Scientist: A tyrosine at the end of a helix, just before a short loop, marks this site on a helix-turn-helix domain-containing protein from Staphylococcaceae.

The target is: MSKTLNVVPSRTNTVISDEQVVKIEPIFARPNQLAKIYAISPSTISNYIKEIEASNDFSYLVKRPSPSIVIVEIKGFKDFLTDRQKKNFRKINKQ

The starting 91-residue minibinder is: SSEEIEDLVEYAKELKEKGLEDEFKREVTKQFKENGYSDKLLDSLIKIVEKAFNGLPAKEVEEELKKIGFPEFALFGLLVKASDLDNAANQ

In silico complex, binder last:
Amino acid sequence: MSKTLNVVPSRTNTVISDEQVVKIEPIFARPNQLAKIYAISPSTISNYIKEIEASNDFSYLVKRPSPSIVIVEIKGFKDFLTDRQKKNFRKINKQ
Amino acid sequence: SSEEIEDLVEYAKELKEKGLEDEFKREVTKQFKENGYSDKLLDSLIKIVEKAFNGLPAKEVEEELKKIGFPEFALFGLLVKASDLDNAANQ
């Protein structure tokens, strides 16, 4: 193959574009996006991320693909909050 | 989900007993505005919150939240705020 610069986009794109399903459904969120999704303050989100990373049960939720990037699994964060809320609610009711 | 709504209604009873209704409404409004929620949604939410303080059952609170399109994940913002205020009052 001596030349590859001239692609025929319409033929390739037509077949591939029908099979290229672009899913715009975020699985992970950065902390500030997570705060907006859950309507929780960013400082509280930061503290929860520290709690998650210290946890054996939930540490898988937080990924650090680089030193400056933290991302959190959105649906799994709900499970962490649910578990945390059940523990807090039981403390309040357990006199 | 329905469990979160039941917990919110229970917190509403606790906050009302402690005289924290107005503080909860102000803090929720502030927190949701800071997170980019519209004034229209917040006005509707606060009306539902007032009904919950006045005894609206959890099932009807859930139905009204669905009618205004309240995001289900944002229920946790309400729960965290209610818990924070309830705990601060227990000093």
């Amino acid at each position: 193959m001596s030349k590859t610069l001239n692609v025929v986009p319409s033929r390739t794109n037509t077949v591939i574009s029908d099979e290229q399903v672009v899913k715009i459904e975020p699985i992970f969120a950065r902390p500030n996006q997570l705060a907006k999704i859950y309507a929780i303050s960013p400082s509280t989100i930061s503290n929860y991320i520290k709690e998650i990373e210290a946890s054996n049960d939930f540490s898988y939720l937080v990924k650090r693909p680089s030193p400056s990037i933290v991302i959190v699994e959105i649906k799994g964060f709900k499970d962490f909050l649910t578990d945390r809320q059940k523990k807090n609610f039981r403390k309040i009711n357990k006199q | 989900s329905s469990e979160e709504i039941e917990d919110l209604v229970e917190y509403a009873k606790e906050l009302k007993e402690k005289g924290l209704e107005d503080e909860f409404k102000r803090e929720v409004t502030k927190q949701f505005k800071e997170n980019g929620y519209s004034d229209k949604l917040l006005d509707s939410l606060i009306k539902i919150v007032e009904k919950a303080f006045n005894g609206l059952p959890a099932k009807e609170v859930e139905e009204e939240l669905k009618k205004i399109g309240f995001p289900e994940f944002a229920l946790f913002g309400l729960l965290v705020k209610a818990s924070d205020l309830d705990n601060a009052a227990n000093q």

How do they meet?

Colleague: That tyrosine, target Tyr38, lies against the binder's fifth helix. Binder helix 2 and the following loop cover target Ala39, while helix 1 runs past target Phe89. The structures and the binding outcomes drawn from them are all computed, not measured. Each step changes the baseline, meaning the best binder so far.

Scientist: What happens to affinity with Gln31Ser+Phe76Ile?

Colleague: Binder Gln31, in helix 2, hydrogen-bonds to the backbone of target Ala39, and Phe76, in helix 5, rests against target Tyr38, Lys78 and Leu81. Predicted affinity falls sharply, and no reliable pose emerges. Both replacements may be too short, but their effects can't be separated.

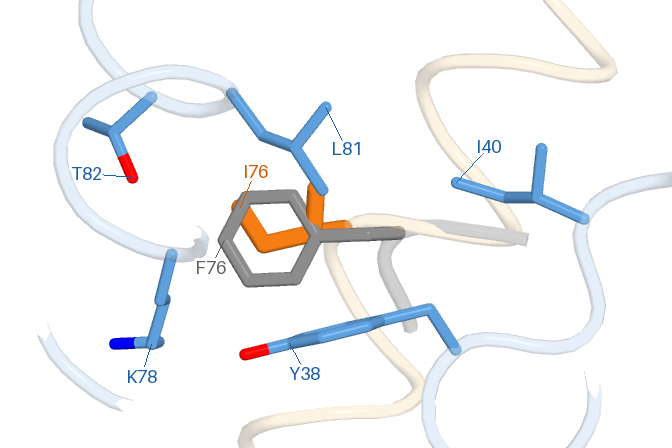
Phe76Ile is shown with the old side chain gray, the new one orange, and target residues including Tyr38 and Leu81 blue. Here and below, any dashes link polar atoms that lie close in one sampled model; only those that persist from model to model count as bonds in the text.

Scientist: Would Gly77Glu hurt how the binder sticks?

Colleague: Binder Gly77, in helix 5, shares a backbone-to-backbone hydrogen bond with target Tyr38. Yes, it's predicted to hurt. The binder shifts pose, with the glutamate touching target Ile27 and Phe28 and bonding to the former's backbone. The original close approach probably leaves no room for a side chain.

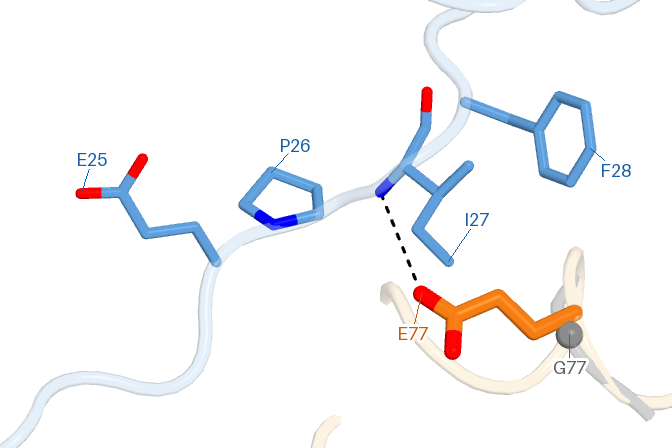
Gly77Glu appears near target Ile27 and Phe28, with the old binder laid onto the new pose.

Scientist: Does Glu60Thr+Gly77Met make the binder less effective?

Colleague: Binder Glu60, in helix 4, has no stable target contact, while Gly77 makes that backbone bond. Yes, it's predicted to be far less effective. No dependable pose forms, which fits crowding at binder position 77, though methionine isn't tested alone.

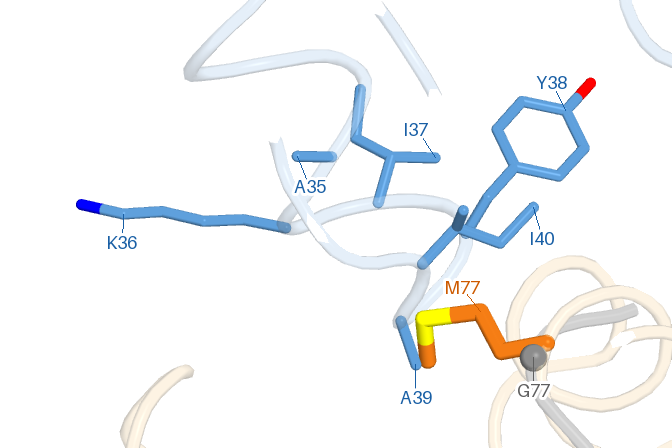
Gly77Met is laid onto the earlier pose, beside target Tyr38 and Ala39.

Scientist: Is Tyr11Phe likely to be harmful?

Colleague: Binder Tyr11, in helix 1, hydrogen-bonds to target Gln85 and touches target Phe89 and Ile92. No, it's predicted to be neutral, and the baseline stays. Phenylalanine keeps no lasting contact, and binder Glu10 leaves target Phe89. A new bond from binder Tyr37 to the backbone of target Ile37 may compensate.

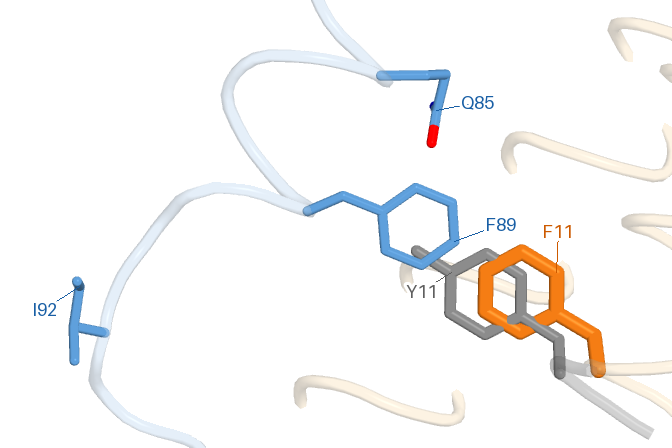
Tyr11Phe is drawn with target Gln85, Phe89 and Ile92.

Scientist: How does affinity respond to Gln31Glu+Leu56Met?

Colleague: Binder Gln31 bonds to target Ala39, while Leu56, in a loop, has no regular target partner. Computed affinity falls. The glutamate bonds to the backbone of target Ser41 instead, binder Asn35 loses target Ala39, and the methionine stays unengaged. Glutamine's ability to donate a hydrogen bond at that reach may matter.

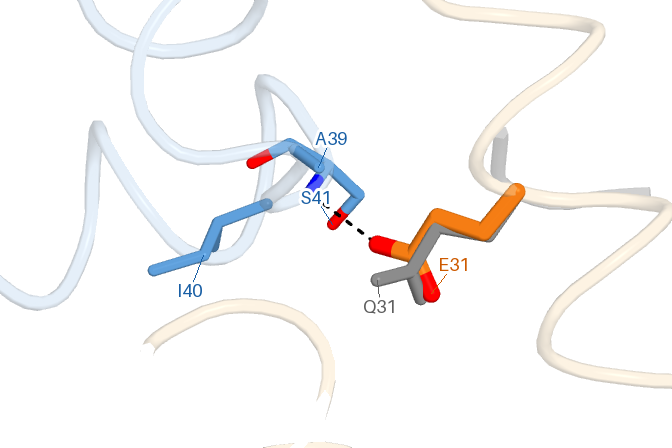
Gln31Glu appears beside target Ala39, Ile40 and Ser41.

Scientist: Would Glu4Thr+Gln31Ser weaken the binder's hold?

Colleague: Binder Glu4, in helix 1, only grazes target Thr82, and Gln31 has its bond to target Ala39. Yes, it's expected to. The pose becomes uncertain. Serine may not reach the target loop, although it never appears without a second substitution.

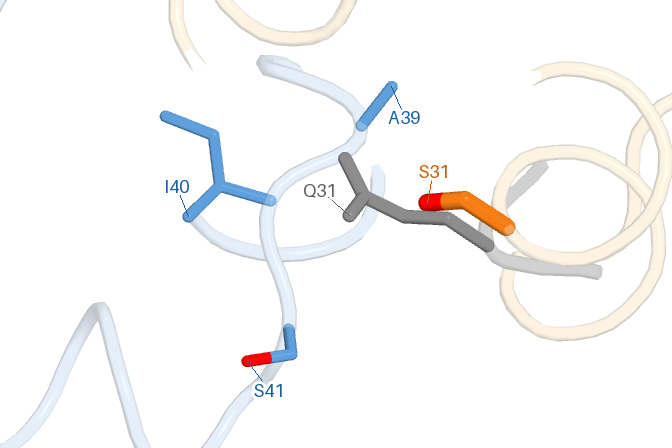
Gln31Ser is shown with target Ala39, Ile40 and Ser41.

Scientist: Does Phe73Met+Phe76Met render the binder less effective?

Colleague: Binder Phe73, in helix 5, lies against target Ile37, Tyr38 and Ile74, and Phe76 covers target Tyr38, Lys78 and Leu81. Yes, less effective in the prediction, with no trustworthy pose. Two flexible chains may fit this surface less snugly than two rings.

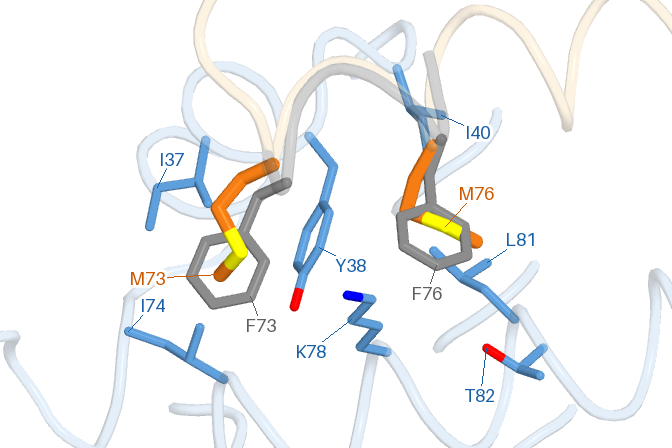
Phe73Met+Phe76Met is drawn among target residues including Ile37, Tyr38, Lys78 and Leu81.

Scientist: Is Phe32Tyr+Phe76Ala likely to harm binding?

Colleague: Binder Phe32, in helix 2, touches target Ala39, and Phe76 spans the patch beside target Tyr38. Yes, harm is predicted. The new tyrosine keeps its contact, but alanine retains only target Tyr38. Lost packing is the likely cause, despite a new salt bridge from binder Glu4 to target Lys78.

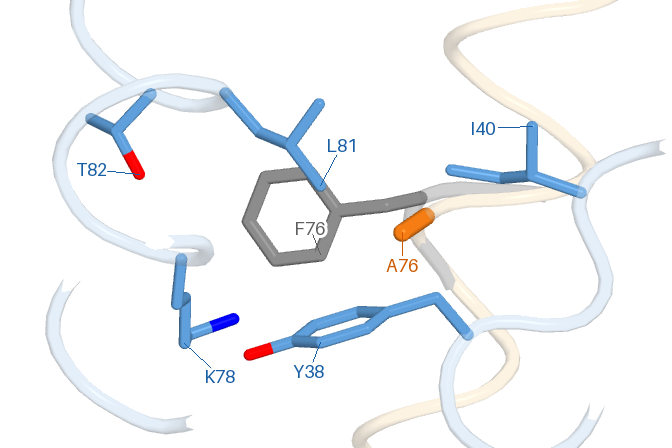
Phe76Ala appears with target Tyr38, Lys78 and Leu81.

Scientist: What happens to affinity with Asp7Ile+Glu14Met?

Colleague: In binder helix 1, Asp7 brushes target Gln85 and Phe89, and Glu14 has no consistent contact. Predicted affinity rises, and this becomes the baseline. Isoleucine settles against target Phe89, methionine skims target Phe89 and Ile92, and binder Tyr37 gains a bond to the backbone of target Ile37. Nonpolar side chains probably suit this greasy patch better than acids, though neither earns separate credit.

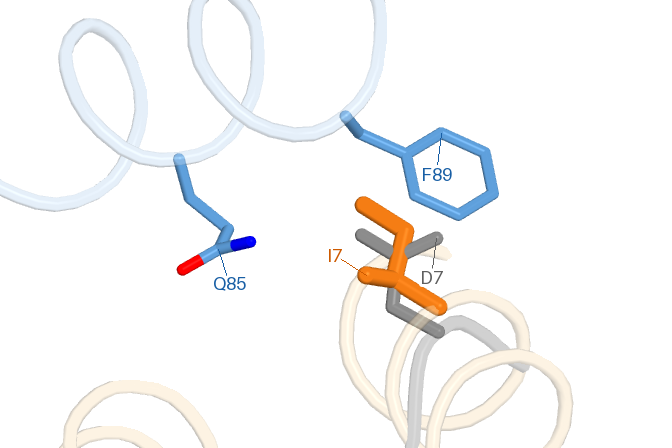
Asp7Ile is shown beside target Gln85 and Phe89.

Scientist: Would Glu3Gln+Tyr37Gly hurt how it sticks?

Colleague: Binder Glu3, in helix 1, now only grazes target Lys86. The binder's loop residue Tyr37 covers target Ala39 and bonds to the backbones of target Lys36 and Ile37. Yes, it's predicted to hurt badly. Glutamine keeps the light touch, but glycine holds nothing, and binder Asn35 loses target Lys36. That points to the loop substitution.

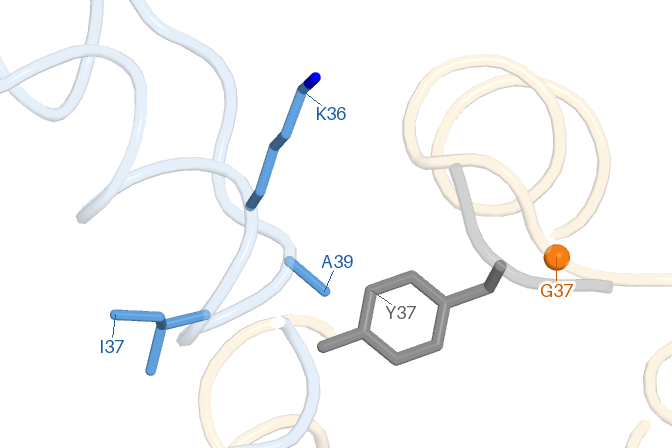
Tyr37Gly is drawn with target Lys36, Ile37 and Ala39.

Scientist: Does Tyr37Arg+Phe73Met make it less effective?

Colleague: Binder Tyr37 has those same backbone bonds, and Phe73 meets target Ile37, Tyr38 and Ile74. No, it's modelled as about equally effective, so the baseline stands. Arginine keeps the bond to target Lys36, methionine touches target Ile37, Tyr38 and Lys78, and binder Asn35 bonds to the backbone of target Ala35. Both replacements seem to preserve enough of the old roles.

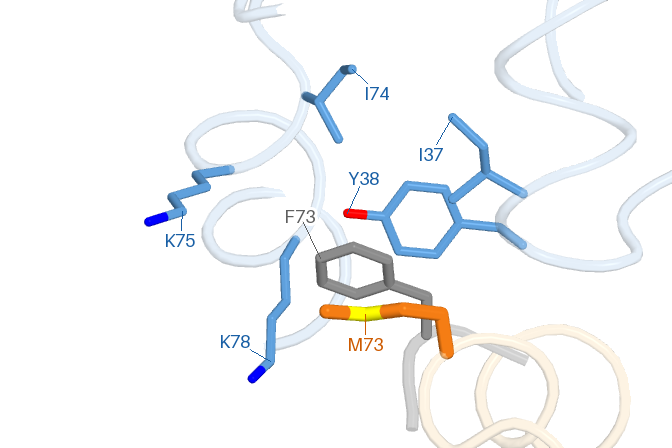
Phe73Met appears near target Ile37, Tyr38 and Lys78.

Scientist: Is Phe73Ile likely to be harmful?

Colleague: The binder's ring again starts against target Ile37, Tyr38 and Ile74. Yes, it's predicted to be harmful. Isoleucine reaches only target Tyr38, and binder Tyr37 loses both bonds to the target backbone. Branching close to the main chain may be an awkward shape here.

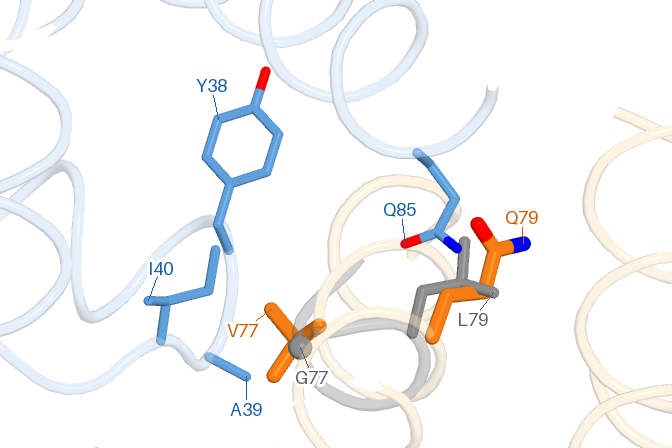
Leu79Gln+Gly77Val is laid onto the earlier pose, near target Tyr38 and Gln85.

Scientist: And the step that comes just before Phe73Ile, from the same baseline: what happens to affinity with Gly77Val+Leu79Gln?

Colleague: Binder Gly77 bonds to the backbone of target Tyr38, and Leu79, also in helix 5, leans on target Gln85. Predicted affinity falls steeply, leaving no credible pose. Valine plausibly blocks the backbone approach, though losing leucine may contribute.

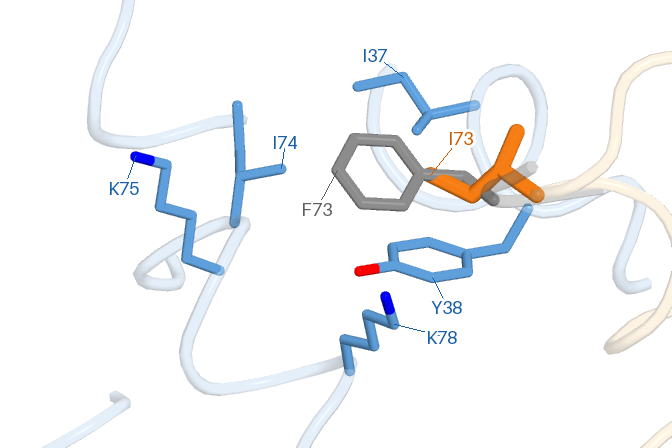
Phe73Ile is shown with target Ile37, Tyr38 and Ile74.

Scientist: Would Leu42Ile+Asp84Gln weaken the hold?

Colleague: Neither binder Leu42, in helix 3, nor Asp84, in helix 5, has a stable target contact. No, it's predicted to help, and both join the baseline. Glutamine hydrogen-bonds to target Thr44, while isoleucine remains unengaged. Glutamine's longer reach is a plausible explanation, but the pair isn't separated.

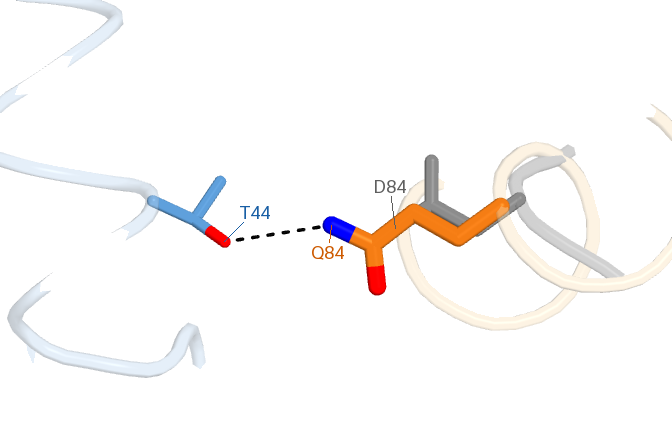
Asp84Gln is drawn beside target Thr44.

Scientist: Does Asp86Leu render the binder less effective?

Colleague: Binder Asp86, in helix 5, scarcely reaches target Ile92. No, it's predicted to be more effective, and it is carried forward. Leucine nestles against target Ile92, although binder Phe73 loses target Ile74. The gain probably comes from matching one hydrophobic side chain with another.

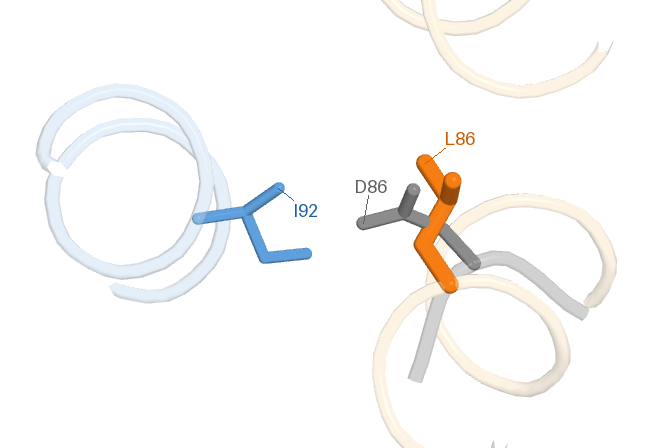
Asp86Leu appears next to target Ile92.

Scientist: Is Glu4Leu+Phe73Asp likely to harm binding?

Colleague: Binder Glu4 grazes target Thr82, and Phe73 now touches target Ile37, Tyr38 and Lys78. No, a benefit is predicted, and both are kept. Aspartate still meets target Ile37 and Tyr38 and forms a salt bridge with target Lys78. Leucine only brushes target Thr82, but binder Glu3 and Ile7 now press against target Lys86, and binder Phe76 against target Thr82. Charge pairing and closer packing may both contribute.

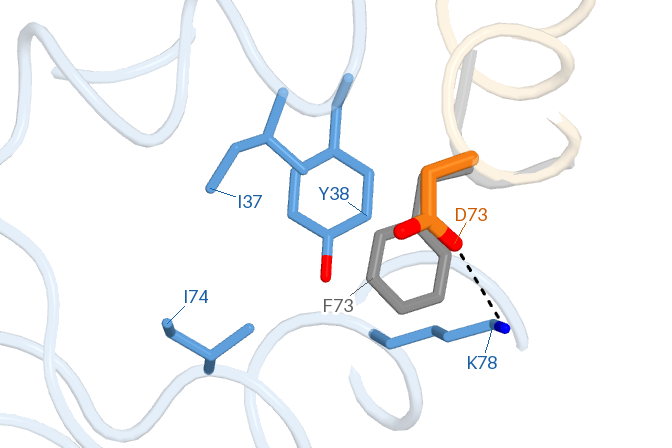
Phe73Asp is shown with target Ile37, Tyr38 and Lys78.

Scientist: Which design ranks highest overall?

Colleague: The one carrying Glu4Leu+Asp7Ile+Glu14Met+Leu42Ile+Phe73Asp+Asp84Gln+Asp86Leu. Its predicted binding is far better than the start's, and its interface is modelled with confidence.

Its sequence is: SSELIEILVEYAKMLKEKGLEDEFKREVTKQFKENGYSDKLIDSLIKIVEKAFNGLPAKEVEEELKKIGFPEDALFGLLVKASQLLNAANQ

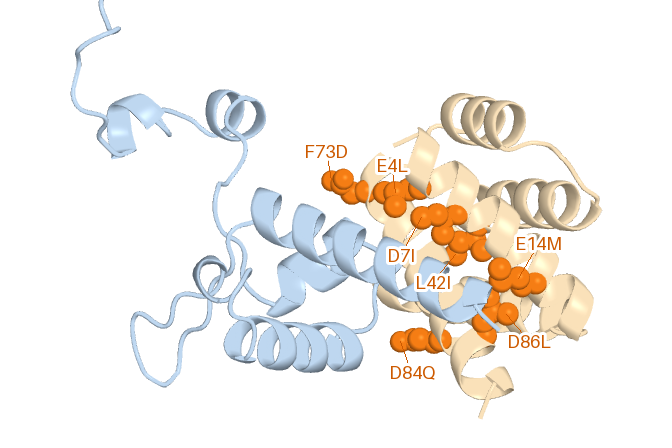
The final complex shows the target in pale blue and the binder in pale orange, with side chains that differ from the start as orange spheres.

Scientist: So what does this target want from a binder?

Colleague: The predictions favor a binder helix lying close against target Tyr38, with glycine at binder position 77 for the backbone bond and phenylalanine at 76 for broad packing. Binder position 73 needn't be aromatic: methionine and aspartate, each tried with another substitution, can keep contact with target Ile37 and Tyr38, and aspartate pairs with target Lys78.

Around target Lys36 and Ala39, they favor long hydrogen-bond donors, namely glutamine at binder position 31 and tyrosine, or perhaps arginine, at 37. Facing target Phe89 and Ile92, they favor hydrophobic side chains at binder positions 7, 14 and 86, with the clearest evidence for leucine at 86. Glutamine at binder position 84 adds a bond to target Thr44.

In the binder, the predictions argue against adding a side chain at 77, shrinking 76, placing isoleucine at 73 or glycine at 37, and using serine or glutamate at 31, though several of those warnings rest on paired substitutions.